Designing a nanobody against an actinomycete AAA family ATPase

A glutamate near the target's C-terminus marked this site, where it lay among other acidic residues, two histidines and a loop containing a proline. The target was an AAA family ATPase from Actinomycetes, possibly just one domain of it, and the binder was a nanobody, numbered here sequentially along its chain. All structures were computed, and every outcome came from a predicted assessment of the interface, with no experiment to confirm it.

Target sequence: MDYPSPLPFRRNAPLPVRRIEELGVEPADRRRWPATIPAVRNVLDQGLDLERLTVIVGENGSGKSTLVEAIAEAYGLNPEGGTHNARHSTQRTESGLAENLKLIRAGGASRKGVFLRAETMHGHFAYLDSIADQNTASDRNNFQSHGESFIEYFSHRSRINGLWIFDEAESALSFNGCLLLMAQVTRLLEDGCQVIMSTHSPLLASLAGADSPVDETMILQLDDFGIHHKEYDDLALVQDWRRFLEEPGGYLRHLI

Starting nanobody: QVQLQESGGGLVQPGGSLRLSCAASGSIFKAYRMGWYRQPPGKQREWVATINSSGKTYYADSVKGRFAISRDNAKNTVYLQMNDLKPEDTAVYYCNAKEKGASSWGQGTQVTVSS

The predicted pose of the binder on its target:
């Protein structure tokens, strides 16, 4: 088994998906879900440019997972998560949005990719637990650290240079697990990979923030009015957490 | 850490234009992500525009279509062209430079849009 060499000079590698647009021969009906979601309509109407690191934030129902799943499916990745779409996969995304999308890639870009999602991370823990069941006491200890173990597995076994898509992958991780994931994502970006990440985490979103080691970043905030370009410090998520942590009493008094 | 100096602020009537400049000291300016922020009176600082090292630009919704950020790597300078100015654009404007592990801010330049 050949180990790929590190790619120290791939910082400007071409983007597997530099833009998404509506596929002109398959227009989506704006009256039907998912095109009724404002963010989805924005993409269908105007297209959306992507960056080396694109972070997508927003509340549930804003279209984050719908967009990320559709991009993954249109790129040829298994909608349940993983690498290239297997021929035997029977599951497609419920939205059907991928059928209406055209992915524009930069010339010479990789066609490889990985889709990591909350459900996939959970299944990996269940799988790891199942193969460790030879020792029940050991299984309980392993289960408590599965988030950190998965990050180690990820870092040592996956060397795919291409598009990485994360759909709230942090949901199974401790604070330290999130920091380790952030380090791994930074390494992917330095190696020339492209990352699309939907998240609720101000930790993960900070990868596109002012102090990020990555320059080619973009943050999209999705809400009831569509898609908005933001910097990290202007995210509603970040501002709400900062105000709360600075003066918790200001919020707690309003609960009564 | 790079030193930044803003200029070009002033008093302007609504509908007018201003061009802000931010001169950066240092020899590796082109590797920096550059941005403009503003702090309106009595409010927190808010993001206005960003230009990354490859020249790609992003704008806050409130200024999109009216403001244009640009960079001149030969002169180590970032510009903010502000057109169709509104009273809501009144603020101290700050230049920001970011490179891996380092963030620098200018001292700010006052822009006042008076009706």
């Amino acid at each position: 088994m050949d180990y790929p060499s590190p790619l120290p000079f791939r910082r400007n590698a071409p983007l597997p998906v530099r833009r998404i647009e509506e596929l002109g021969v398959e227009p989506a009906d704006r009256r039907r879900w998912p095109a009724t979601i404002p963010a989805v309509r924005n993409v269908l109407d105007q297209g959306l440019d992507l960056e080396r690191l694109t972070v997508i934030v927003g509340e549930n129902g804003s279209g984050k997972s719908t967009l990320v799943e559709a991009i993954a499916e249109a790129y040829g990745l298994n909608p349940e998560g993983g690498t290239h779409n297997a021929r035997h996969s029977t599951q497609r995304t419920e939205s059907g949005l991928a059928e209406n999308l055209k992915l524009i890639r930069a010339g010479g870009a990789s066609r490889k990719g990985v889709f990591l999602r909350a459900e996939t991370m959970h299944g990996h823990f269940a799988y790891l637990d199942s193969i460790a069941d030879q020792n029940t006491a050991s299984d309980r200890n392993n289960f408590q650290s599965h988030g950190e173990s998965f990050i180690e597995y990820f870092s040592h076994r996956s060397r795919i240079n291409g598009l990485w898509i994360f759909d709230e992958a942090e949901s199974a991780l401790s604070f330290n697990g999130c920091l380790l994931l952030m380090a791994q994502v930074t390494r992917l970006l330095e190696d020339g990979c492209q990352v699309i990440m939907s998240t609720h985490s101000p930790l993960l979103a900070s990868l596109a923030g002012a102090d990020s080691p990555v320059d080619e970043t973009m943050i999209l905030q999705l809400d009831d009015f569509g898609i908005h370009h933001k910097e990290y410090d202007d995210l509603a998520l970040v501002q709400d957490w900062r105000r709360f942590l600075e003066e918790p009493g200001g919020y707690l008094r309003h609960l009564i | 850490q790079v030193q930044l100096q803003e200029s070009g602020g002033g008093l302007v009537q609504p509908g007018g234009s201003l061009r802000l400049s931010c001169a950066a000291s240092g020899s590796i300016f082109k590797a920096y992500r550059m941005g403009w922020y503003r702090q309106p009176p009595g409010k927190q600082r808010e993001w206005v525009a960003t230009i990354n090292s490859s020249g790609k630009t992003y704008y806050a919704d409130s200024v999109k279509g009216r403001f244009a950020i640009s960079r001149d790597n030969a002169k180590n300078t970032v510009y903010l062209q502000m057109n169709d100015l509104k009273p809501e654009d009144t603020a101290v404007y700050y230049c920001n430079a970011k490179e891996k592990g380092a963030s620098s801010w200018g001292q700010g330049t006052q822009v006042t849009v008076s009706s």

In the starting model, binder Arg33 in CDR1 formed a salt bridge with that glutamate, target Glu231. CDR2 faced target Glu51 and Asp215, while framework residues Trp47 and Asp61 lay along the target stretch from His228 to Asp234. Every mutation was made in the binder, on the best design so far, called the template.

The first design carried N52G in CDR2, and its predicted outcome against the template was a large loss. Asn52 had hydrogen bonded to target Glu51, and the glycine version had no reliable pose. Glycine removes the side chain and loosens the backbone, either of which may have unsettled the loop.

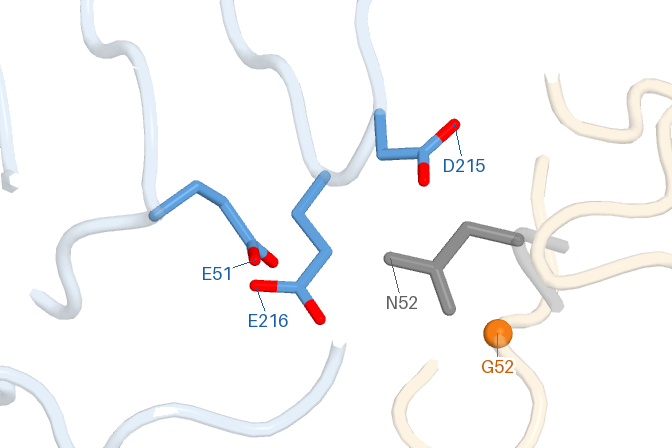
N52G is shown near target Glu51, Asp215 and Glu216, with the old side chain gray, the new one orange and target residues blue. Here and below, any dashes link polar atoms that lie close in one sampled model; the text goes by what most predictions agree on, which may be fewer bonds.

For N52T with S53I, the model expected binding to fall sharply. Asn52 had bonded to target Glu51, and Ser53 to target Asp215 through both backbone and side chain. Isoleucine has no hydroxyl to offer a carboxylate, but with two mutations and no dependable pose, neither could be blamed alone.

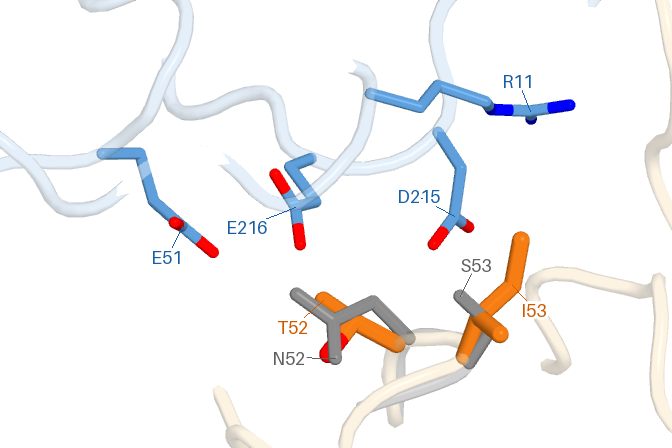
N52T and S53I are laid onto the template's pose near target Glu51, Asp215 and Glu216.

Carrying N52T with Y58R, the nanobody was probably a much weaker binder than the template. Tyr58 in CDR2 had hydrogen bonded to target Glu51 and rested against it, Met218 and His229. Arginine may have been a poor substitute for that aromatic ring, although the model could not place this variant with confidence and the two mutations were not separated.

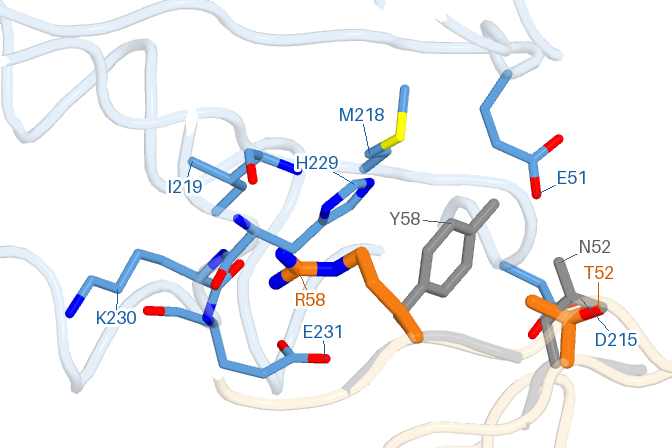
Y58R and N52T are laid onto the template's pose near target Glu51, Met218 and His229.

The predicted outcome for K98V in CDR3 was a large loss, with no convincing pose. Lys98 had only leaned on target Ala210, which hardly explained so big an effect. Its length or its positive charge may have mattered near this acidic surface.

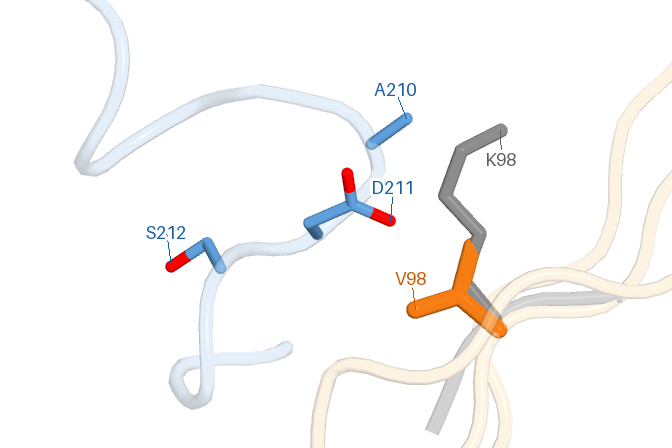
K98V is laid onto the template's pose near target Ala210, Asp211 and Ser212.

For K56R with K100R, the model expected binding to rise. In CDR2, Arg56 kept the lysine's hydrogen bond to the backbone of target Leu50 and its packing on Glu51. In CDR3, Lys100 had only grazed target Pro213, whereas Arg100 packed against it and formed a salt bridge with Glu190. These contacts plausibly outweighed the repulsion as binder Arg56 neared target Arg18 and binder Arg100 neared target Arg11, though the share of each mutation was unknown. This design became the template.

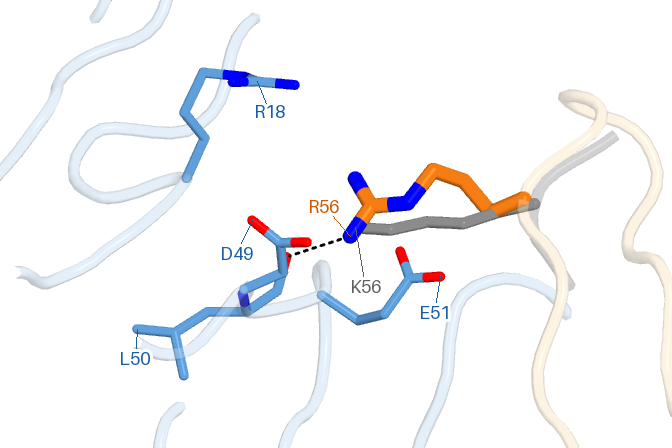
K56R is shown with target Arg18, Asp49, Leu50 and Glu51.

Carrying K98R and E99K in CDR3, the nanobody was probably a stronger binder than the template. Arg98 still lay against target Ala210 and added a salt bridge with Glu231. Glu99 had made no lasting contact, and Lys99 only brushed Ala210, though the swap made the loop more positive. Elsewhere, binder Arg33 gained a hydrogen bond to the backbone of target Thr217, and binder Arg100 was no longer close to target Arg11. Neither mutation was tested alone, and both were carried forward.

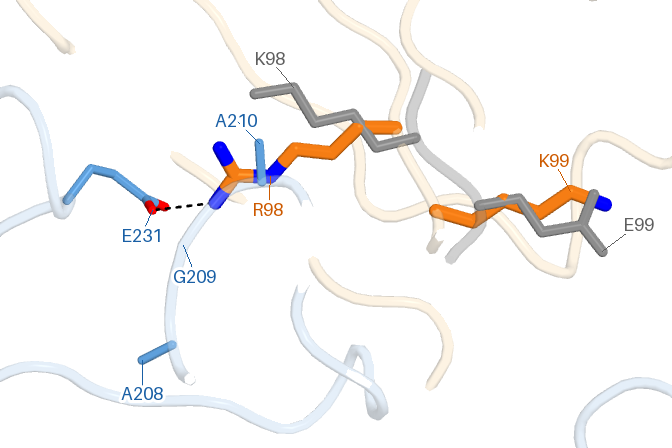
K98R and E99K are shown with target Gly209, Ala210 and Glu231.

The predicted outcome for Y59F in CDR2 was a wash. Tyrosine and phenylalanine both made only glancing contact with target His229, so the hydroxyl apparently contributed little. The template kept Tyr59.

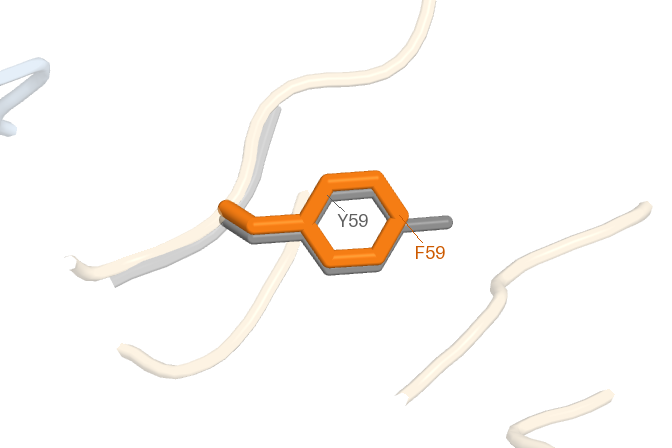
Y59F is shown, with no target residue near enough to draw.

For G101R in CDR3, the model expected binding to rise. Gly101 had scarcely reached target Asp211. Arg101 formed a salt bridge with target Glu190, packed on Pro213 and made a backbone-to-backbone hydrogen bond with Ser212. The pose also shifted. Binder Arg33 and Ser53 gave up their hydrogen bonds to target Asp215 and turned to Glu216, Arg33 through a salt bridge and Ser53 through its backbone, while binder Asn52 came to rest against Glu216. The gain may have reflected both the new arginine contacts and this reseating, and the design became the template.

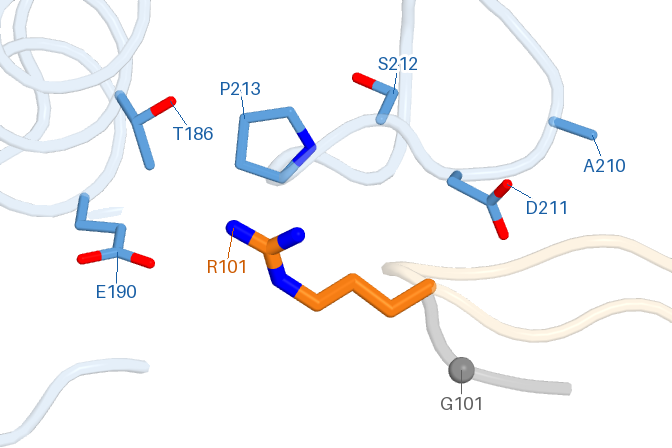
G101R is shown with target Glu190, Ser212 and Pro213.

Carrying N52T alone, the nanobody was probably a stronger binder than the template. Threonine kept the packing on target Glu216 but lost the asparagine's hydrogen bond to Glu51, so the contacts did not explain the gain. That bond was evidently dispensable in this pose. The earlier losses involving N52T may have come from its partner mutations or from the different template, a reminder that a mutation is always judged in context. Thr52 was retained.

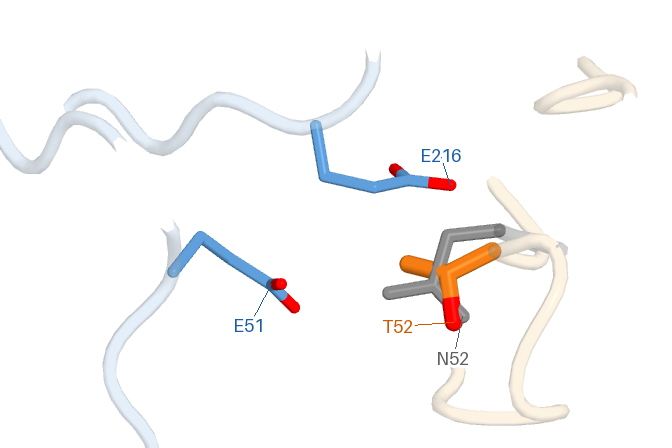
N52T is shown with target Glu51 and Glu216.

The predicted outcome for T52R with R56H was a large loss, and no trustworthy pose emerged. Thr52 had sat against target Glu216. Arg56 by now formed salt bridges with target Asp49 and Glu51 and hydrogen bonds to the backbones of Arg18 and Leu50. Histidine, shorter and mostly neutral, was unlikely to sustain that network, and arginine may have been too bulky at position 52. Either could have been responsible.

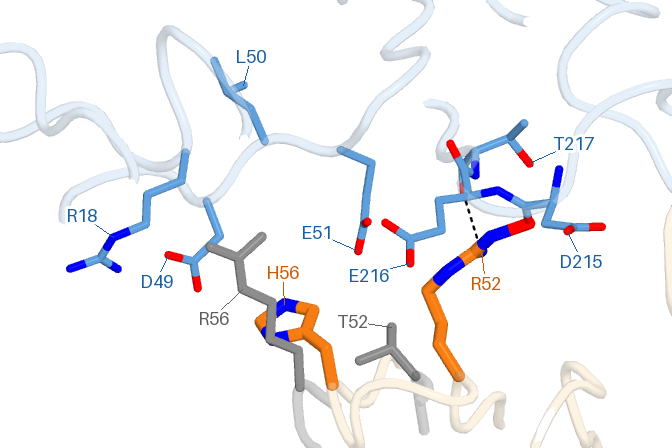
R56H and T52R are shown near target Arg18, Asp49, Glu51 and Glu216.

For R98E with R101V, the model expected binding to fall steeply, and it could not settle on a pose. Arg98 had bonded to target Thr217 and the backbone of Gly209 while pairing with Glu231, and Arg101 had paired with target Glu190. The design removed both salt-bridging side chains and put a negative charge where Glu231 would presumably repel it. The two effects could not be told apart.

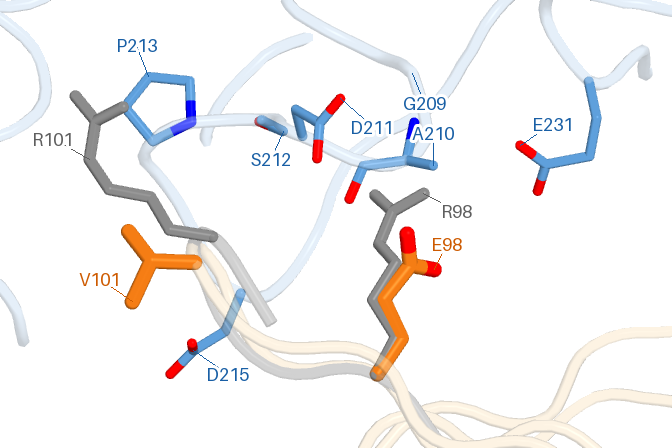
R98E and R101V are laid onto the template's pose near target Gly209, Ser212, Pro213 and Glu231.

Carrying F29I in CDR1, the nanobody was probably no different a binder from the template. Neither side chain made sustained contact with the target, which fit the lack of effect. Phe29 stayed.

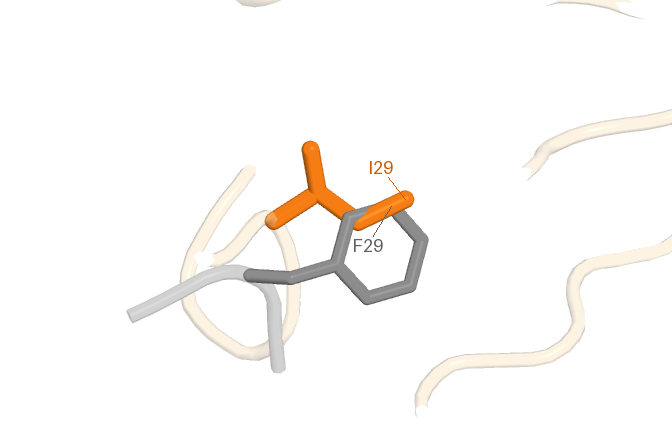
F29I is shown, with no target residue within drawing distance.

The predicted outcome for R33K was a large loss. Arg33 had formed salt bridges with both target Glu216 and Glu231 and bonded to the backbone of Thr217. Lysine still paired with Glu231 and bonded to Thr217, but lost Glu216. Charge alone seemed insufficient here, since arginine's broad guanidinium group can span two carboxylates more readily than lysine's single amine.

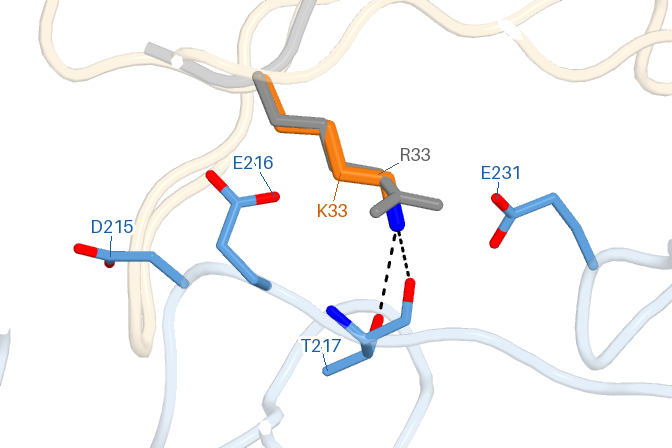
R33K is shown with target Glu216, Thr217 and Glu231.

For Y58E with R98S, the model expected binding to drop greatly and found no credible pose. Glutamate replaced a ring that had packed on target Met218 and His229, and brought a negative charge toward Glu51, the tyrosine's hydrogen-bond partner. Serine lacked the reach and charge with which Arg98 had engaged target Gly209, Thr217 and Glu231. Both mutations could have contributed.

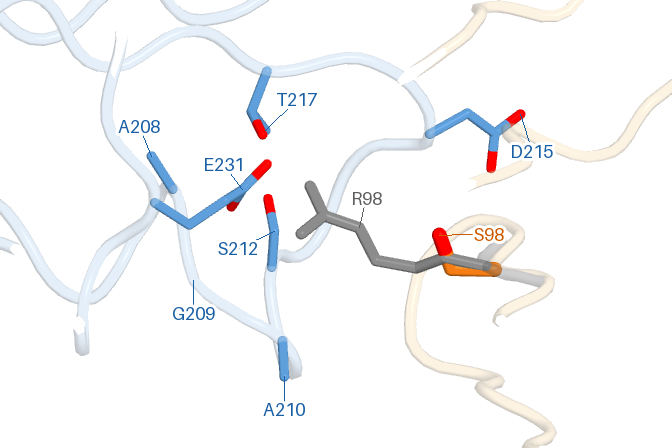
R98S is laid onto the template's pose near target Gly209, Thr217 and Glu231.

The best design overall was therefore the template carrying N52T, K56R, K98R, E99K, K100R and G101R. It was predicted to bind far better than the starting nanobody, with a confidently modelled interface.

Final nanobody: QVQLQESGGGLVQPGGSLRLSCAASGSIFKAYRMGWYRQPPGKQREWVATITSSGRTYYADSVKGRFAISRDNAKNTVYLQMNDLKPEDTAVYYCNARKRRASSWGQGTQVTVSS

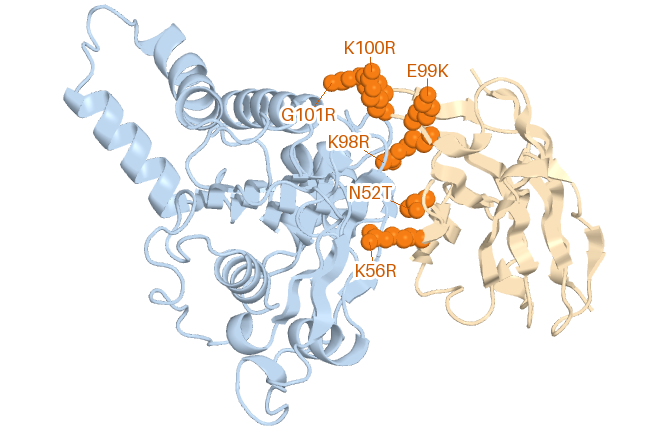
The whole final complex is shown with the target pale blue, the binder pale orange and the side chains that differ from the start as orange spheres.

The predictions favored arginines directed at the target's acidic residues: binder Arg33 between Glu216 and Glu231, Arg98 at Glu231, Arg56 at Asp49 and Glu51, and Arg101 at Glu190. Binder Arg100 ended up packing on target Arg11, Pro213 and Val214, with a backbone bond to Asp215, despite the like charge of Arg11. Arginine looked strongest as a requirement at position 33, where even lysine fell far short.

Around these charges, the favored design had compact polar residues, binder Thr52 and Ser53, against target Glu216, and an aromatic Tyr58 over target Met218 and His229. Framework Trp47 packed along target His229 to Glu231 and Asp61 met His228, though neither was varied. Binder positions 29 and 59 tolerated conservative swaps. The predictions argued against glycine at 52, lysine at 33 and valine at 98. Less certainly, because these came in pairs, they also disfavored acidic or short residues at 98, charged ones at 58, arginine at 52, isoleucine at 53, and removing the arginines at 56 and 101.